A tryptophan on a loop, close to a pair of aspartates and a group of other aromatic side chains, marked the binding site on this fructosamine kinase from Sphingomonadaceae. The design set against it was a helical minibinder of 88 residues. All structures and binding effects described here were predicted from computer models, and none was measured.

Target sequence: MDRLENDGRLAGPAWADLATVLQRLHVATDQAYGWREDHAFGPLAIANDARSDWPAFWADNRIRCHIPYIAADLSHRLDTLADRLGEYLPHDPPPALLHGDLWGGNILVSAGRITGLIDPACYHGDREVDVAMLTLFDHPPPAFFDALDLAPGWQERQPVYRLWPLLVHLRLFGEGYAPAVAHALDLLGC

Starting binder: SMRELRRLRRMLRRVADMWRYDFRAFKMQIRFIIFMLNELIERAREEGDRELAREAEELLEEVLDTLYEGPRLYLDREYREHRRRFGQ

The predicted pose of the binder on its target:
């Protein structure tokens, strides 16, 4: 019985290998944004109802779904952002297959190589979403981002995409994440 | 603050063995601790508190060790137990 090797960390040459793995994973498709079924992180539902418009997918399934569960001042600001997502996000980024929960704890490494990605919450969306997750919990070097050849403006979109994992964690762990949510909204003018 | 650092260390100790029972919950808890430590390190550096920053960075290394070493030990144990039971 073979198991995936996992005797290293996401460091050094592993970052370059991860960029290669993500380029292969994120190949554009002609699928609608979303997935054939919802996912869940424990009690927290991850909505994946299909959309043909990316800002609409993000608004409905990644932002507004959290509003009933968080404090009114942040909820109001999030609702404002959701109404304005067309100003921040491209309408038709290539739909890519995403890991959906990409961070060091879900990345297996051995001898500077990626040996596997585990515990995915797959859906089709903007590939920049997987990149944003890494910026919250891991410290990707500049060369990693260069190797991905991301579309112009990707840095400005990162606060929008970081909001989803921040909101998930705010609901699961409480007010420790609230300043980070507020900061992302500040950067966005909301 | 050193109070925040001590709280995060206690949290790590409470969750360090959780991967044995619930690997997904373990990863979520570790991820929370990583996030809070990164925030603490950033604040400590901005405030010029080099001792707090260094101690928080040391705890972050301990957290990363826990993340990578624990699951490896778990998978090894389960593999050995499976072979022992089924003679393969």
């Amino acid at each position: 019985m073979d198991r995936l090797e996992n005797d290293g960390r996401l460091a050094g040459p592993a970052w370059a290998d991860l960029a290669t793995v993500l380029q292969r994973l994120h190949v554009a498709t002609d699928q609608a944004y979303g997935w054939r079924e919802d996912h869940a992180f424990g009690p927290l539902a991850i909505a994946n109802d299909a959309r043909s418009d990316w800002p609409a997918f993000w608004a409905d399934n990644r932002i507004r779904c959290h509003i009933p569960y968080i404090a009114a001042d942040l909820s109001h600001r999030l609702d404002t952002l959701a109404d304005r997502l067309g100003e921040y996000l491209p309408h038709d980024p290539p739909p890519a297959l995403l890991h959906g929960d990409l961070w060091g704890g879900n990345i297996l490494v051995s001898a500077g190589r990626i040996t596997g990605l585990i515990d995915p919450a797959c859906y089709h969306g903007d590939r920049e979403v997987d990149v944003a997750m890494l910026t919250l919990f891991d410290h990707p070097p500049p060369a990693f981002f260069d190797a991905l050849d991301l579309a112009p403006g990707w840095q400005e979109r990162q606060p929008v995409y970081r909001l989803w994992p921040l909101l998930v964690h705010l609901r699961l762990f409480g007010e420790g994440y609230a300043p980070a949510v507020a900061h992302a909204l500040d950067l966005l003018g909301c | 603050s050193m109070r925040e650092l001590r709280r995060l260390r206690r949290m790590l100790r409470r969750v360090a063995d959780m991967w044995r029972y619930d690997f997904r919950a373990f990863k979520m808890q570790i991820r929370f601790i990583i996030f809070m430590l990164n925030e603490l390190i950033e604040r400590a550096r901005e405030e010029g508190d080099r001792e707090l920053a260094r101690e928080a960075e040391e705890l972050l290394e301990e957290v990363l060790d826990t993340l990578y070493e624990g699951p490896r030990l778990y998978l090894d144990r389960e593999y050995r137990e499976h072979r022992r039971r089924f003679g393969q």

The binder's second helix laid K27 and R31 against the target's W103, pairing them with D119 and D101 respectively, while M28, F32 and F35 met an aromatic surface formed by the target's F137, H169, F173 and Y177. The third helix offered E61 and D65 to the target's R9. Each variant was compared with its parent, the best design up to that point. Below, replacements always refer to the binder, and their contact partners to the target.

The first variant was M28L/Q88H. M28, in the second helix, lay against H169 and F173, whereas the terminal Q88 had no stable partner. The predicted outcome was binding on par with the parent, which was retained. L28 shifted to L172 and H88 remained free, so one hydrophobic contact appeared to have stood in for another.

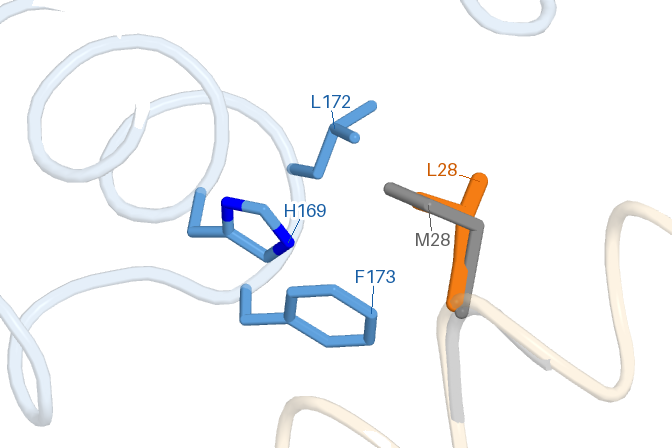
M28L is shown with the target's H169, L172 and F173; close-ups have the old side chain in gray, the new one in orange and target residues in blue. Only one of the repeated predictions is pictured each time, with dashes for its possible hydrogen bonds; some don't hold up in repeat predictions, and the text doesn't count them.

F32H/N38R altered the second helix, where F32 rested on F173 and Y177, and N38 only grazed L136, F137 and H139. In a word, the prediction was better, and this variant became the parent. H32 kept both aromatic neighbors and added a hydrogen bond to Y177. The longer R38 reached H139, hydrogen-bonding to it and to the F137 backbone. Elsewhere, the binder's M36 gained Y177 and its H82 bonded to the M1 backbone, while M28 and R31 lost packing against H169 and I34 left F137. The added polar contacts may have helped, but neither replacement could be credited alone.

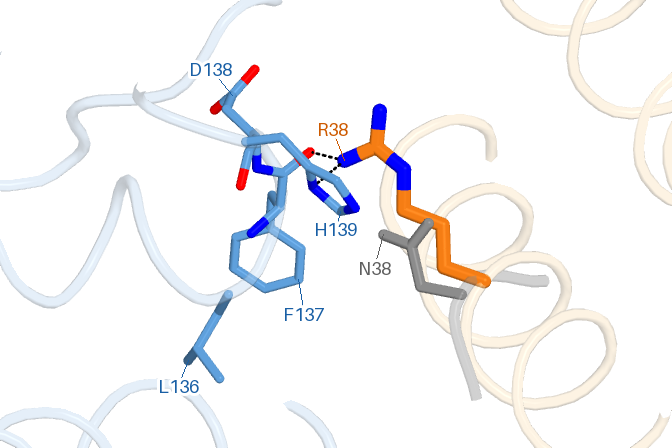
N38R is shown with the target's L136, F137, D138 and H139.

R38K/L64A exchanged the arginine that bonded to F137 and H139, and shortened a third-helix leucine that just brushed R9. With these replacements, binding was expected to stay flat, and the parent stood. K38 found the backbone of L136 and D138, suggesting that this edge of the site could accept a long hydrogen-bond donor in more than one arrangement. A64 remained marginal to R9.

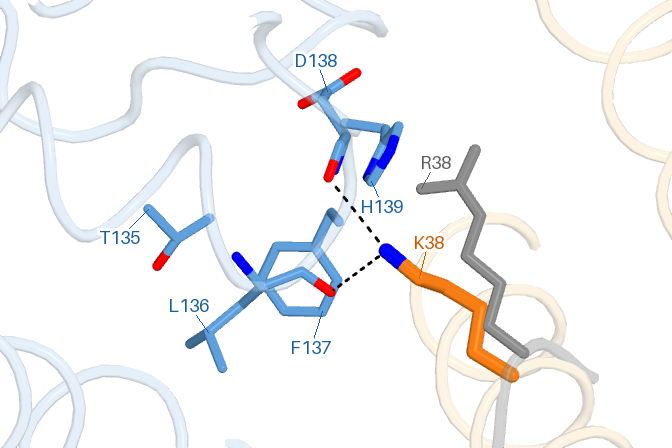
R38K is shown with the target's residues T135 through H139.

H32W/H82M replaced the histidine that contacted F173 and bonded to Y177, along with the third-helix histidine that lay against M1 and bonded to its backbone. Here, predicted binding became far worse, and the variant was dropped. W32 touched H169 and Y177 but lost F173 and the hydrogen bond. M82 kept only nonpolar contact with M1, and the binder's R38 lost its bond to H139. The bulky indole may have fitted poorly among the target's rings, although the second replacement left the cause uncertain.

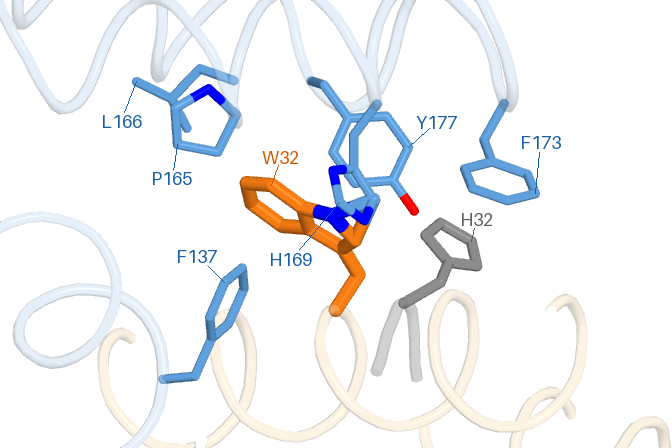
H32W is shown with the target's F137, P165, L166, H169, F173 and Y177.

M28L was next made alone, in a parent whose M28 leaned on F173. The variant was predicted to associate as readily as the parent and was not adopted. L28 touched both L172 and F173. Either aliphatic side chain apparently suited this nonpolar patch.

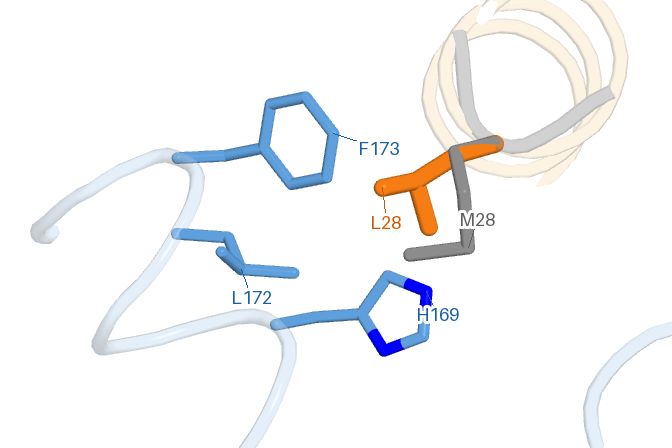
M28L is shown beside the target's H169, L172 and F173.

D76E lengthened a third-helix acid that formed a salt bridge with R3. In the modeled complex, the variant bound as favorably as the parent, which stayed. E76 preserved the bridge, probably because flexible side chains could absorb the extra methylene. The binder's H82 lost hold of M1 without evident cost, hinting that position 32 had mattered more in H32W/H82M.

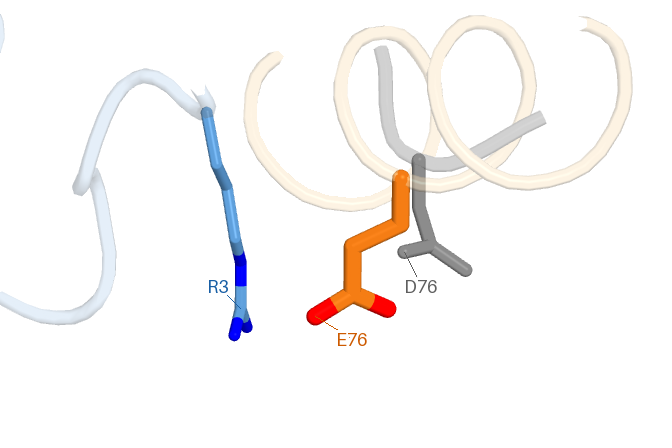
D76E is shown with the target's R3.

L64A/E78Q changed two third-helix residues, the leucine at the fringe of R9 and a glutamate with no lasting target contact. The computed result was binding level with the parent, so neither replacement was kept. A64 still skimmed R9, and Q78 came only just within reach of M1. Both positions seemed too peripheral for these changes to matter.

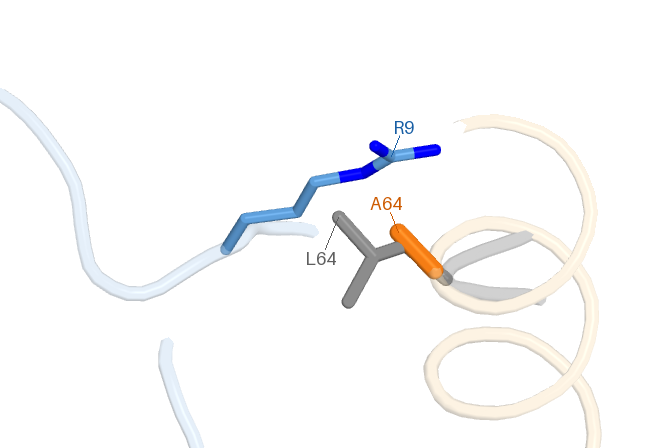
L64A is shown with the target's R9.

F35M removed a second-helix ring nestled among F137, L166 and Y177. The prediction, put briefly, was worse, and the phenylalanine stayed. M35 retained F137 and Y177 but traded L166 for L136. Although still hydrophobic, a slender, flexible methionine probably filled this space less well than a rigid ring between aromatic neighbors.

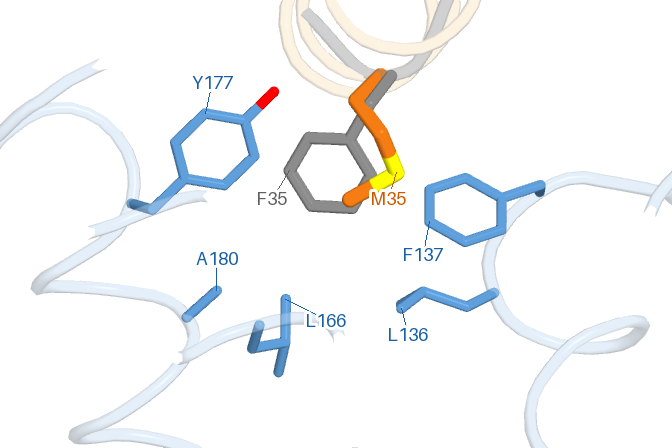
F35M is shown with the target's L136, F137, L166, Y177 and A180.

Y68L replaced a third-helix tyrosine that lay against R9. On making this change, binding was expected to hold steady, and the parent was kept. L68 turned to N6, D7 and G8, while the binder's L64 closed against R9 and E61 gained a backbone hydrogen bond with it. These adjustments may have made up for the missing ring.

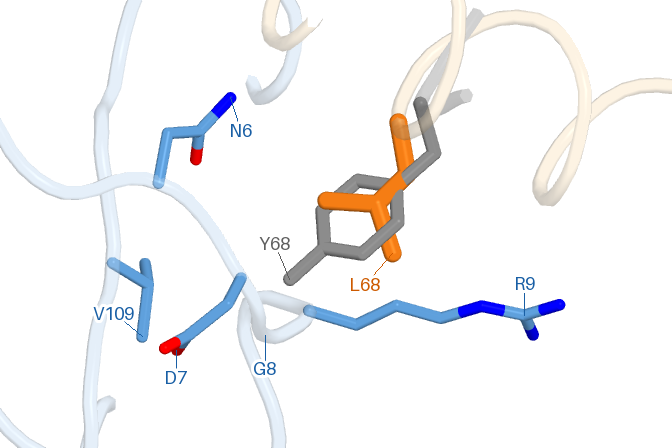
Y68L is shown with the target's N6, D7, G8, R9 and V109.

P71R replaced a third-helix proline that made no persistent contact with the target. For this variant, predicted binding improved, and it became the new parent. R71 hydrogen-bonded to the backbone of G104, G105 and I107 and lay against L108. Arginine has both the reach and the donors to engage a cluster of backbone carbonyls, which probably explained the gain. Removing a proline may also have favored the helix.

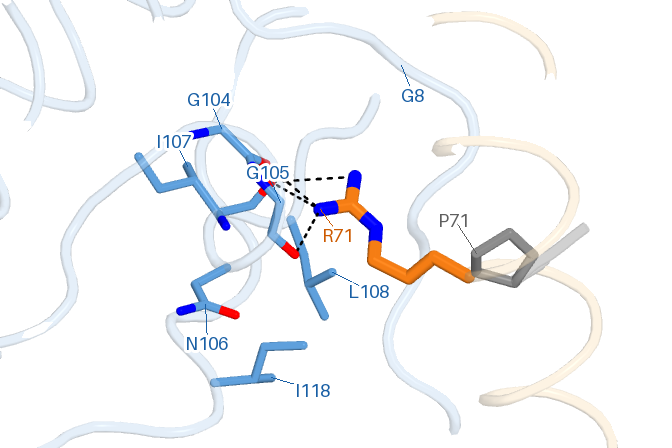
P71R is shown with the target's G8, G104 through L108, and I118.

R31D/R71H changed an arginine in each contacting helix. R31 formed a salt bridge with D101, lay against W103 and F137 and bonded to H169, while R71 held the backbone of G104, G105 and I107 and touched L108. The variant was predicted to associate far less readily than the parent and was discarded. D31 kept the aromatic contacts and the bond to H169, but lost the bridge and brought a negative charge near D101. The shorter H71 engaged only G105. Both changes plausibly hurt, in proportions that could not be separated.

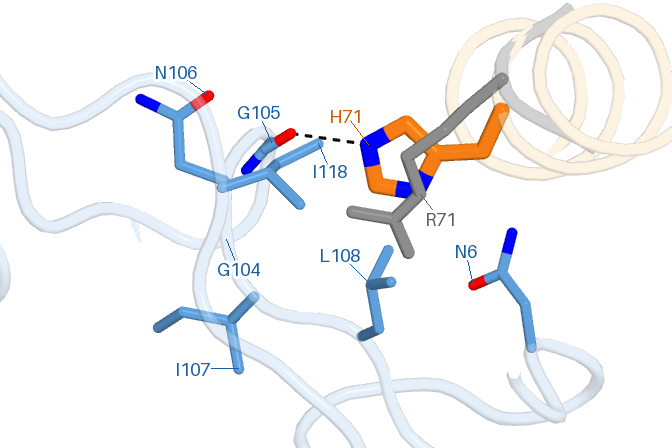
R71H is shown with the target's N6, G104 through L108, and I118.

Q29Y/D76N replaced a second-helix glutamine touching F173 and the aspartate paired with R3. In the models, this variant bound about as well as the parent, which remained in place. Y29 also rested on F173, and N76 met R3 through a hydrogen bond in place of the salt bridge. Unless the effects canceled, neither a ring at 29 nor a charge at 76 counted for much.

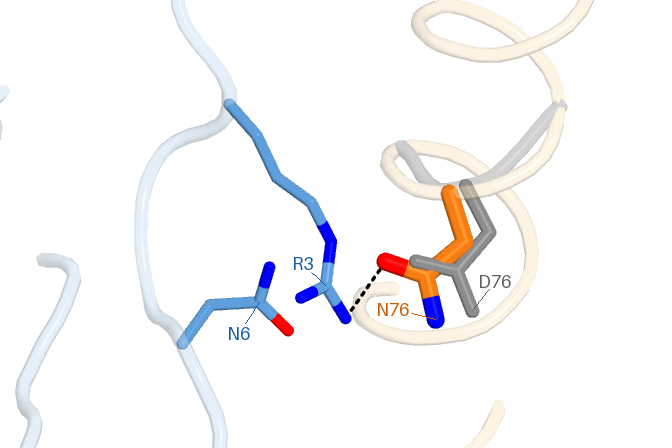
D76N is shown with the target's R3 and N6.

H32R/R38Q revisited two second-helix positions. H32 contacted F173 and bonded to Y177, and R38 lay against H139 and bonded to the F137 backbone. The predicted outcome was binding comparable to the parent, and the variant was set aside. R32 kept only F173, Q38 scarcely reached L136, F137 and H139, and the binder's M36 lost Y177. The contacts did not explain this tolerance, which cautioned against treating the hydrogen bonds at 32 and 38 as essential.

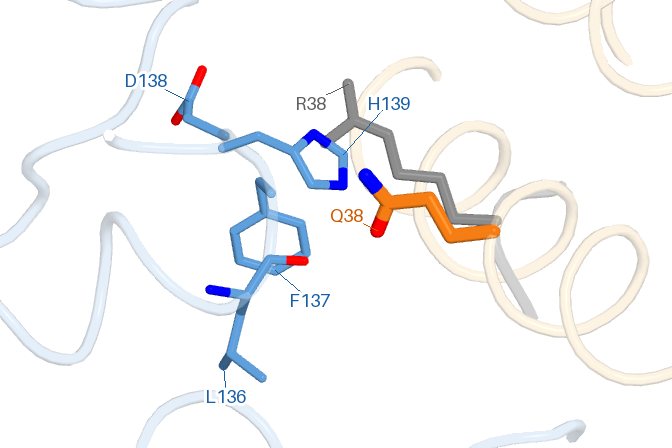
R38Q is shown with the target's L136, F137, D138 and H139.

R31Y changed only the arginine that paired with D101, bonded to H169 and rested on W103 and F137. Summed up in a word, predicted binding was worse, so the arginine was retained. Y31 fitted against W103, F137 and H169 but made neither the salt bridge nor the hydrogen bond. The binder's M28 also lost F173 and its F35 lost F137, although I34 gained F137. Aromatic packing apparently could not substitute for a positive charge beside D101, in keeping with R31D/R71H.

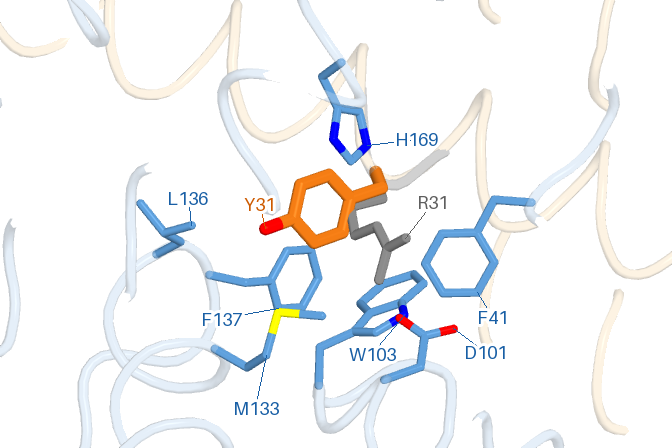
R31Y is shown with the target's F41, D101, W103, M133, L136, F137 and H169.

E61Q neutralized a third-helix glutamate that formed a salt bridge with R9. With this replacement, binding was expected to stay where it was, and the parent was unchanged. Q61 had no regular target contact. The bridge had probably contributed little, perhaps because the binder's D65 could also pair with R9.

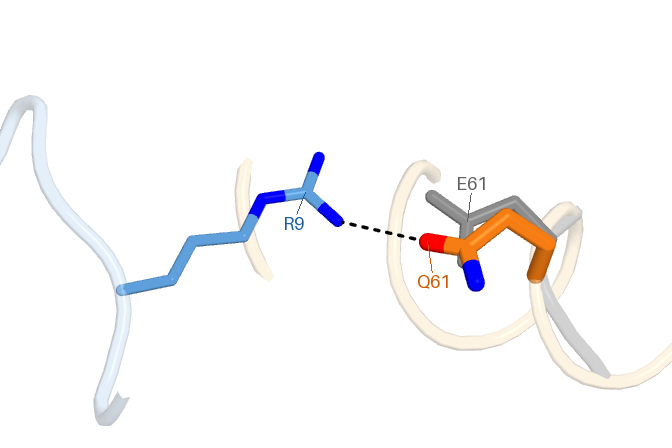
E61Q is shown with the target's R9.

The best design overall carried F32H/N38R/P71R. It had a confidently modeled interface and was predicted to bind far better than the starting binder.

Final binder: SMRELRRLRRMLRRVADMWRYDFRAFKMQIRHIIFMLRELIERAREEGDRELAREAEELLEEVLDTLYEGRRLYLDREYREHRRRFGQ

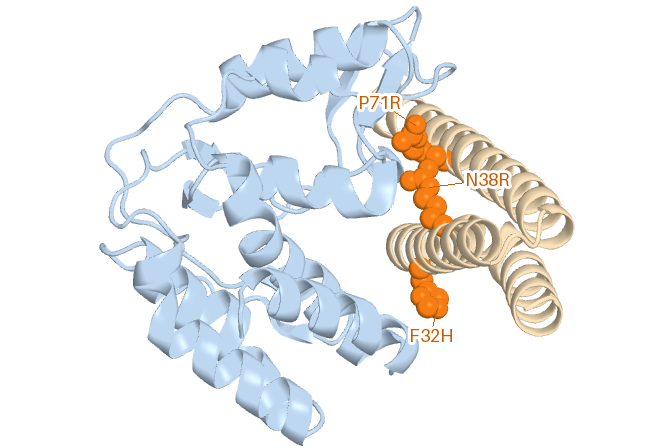
The final complex is shown with the target in pale blue, the binder in pale orange and the side chains that differ from the start as orange spheres.

Taken together, the predictions favored a binder with arginine at 31 to pair with the target's D101 beside W103, phenylalanine at 35 among F137, L166 and Y177, and arginine at 71 to reach the backbone of G104, G105 and I107. Histidine at 32 and arginine at 38 were favored jointly, though other polar residues were tolerated there. Position 28 accepted methionine or leucine, and the binder's individual contacts with R3 and R9 were forgiving. The models argued against giving up the positive charge at 31 or the ring at 35 and, less certainly because these came in paired replacements, against tryptophan at 32 or the shorter histidine at 71.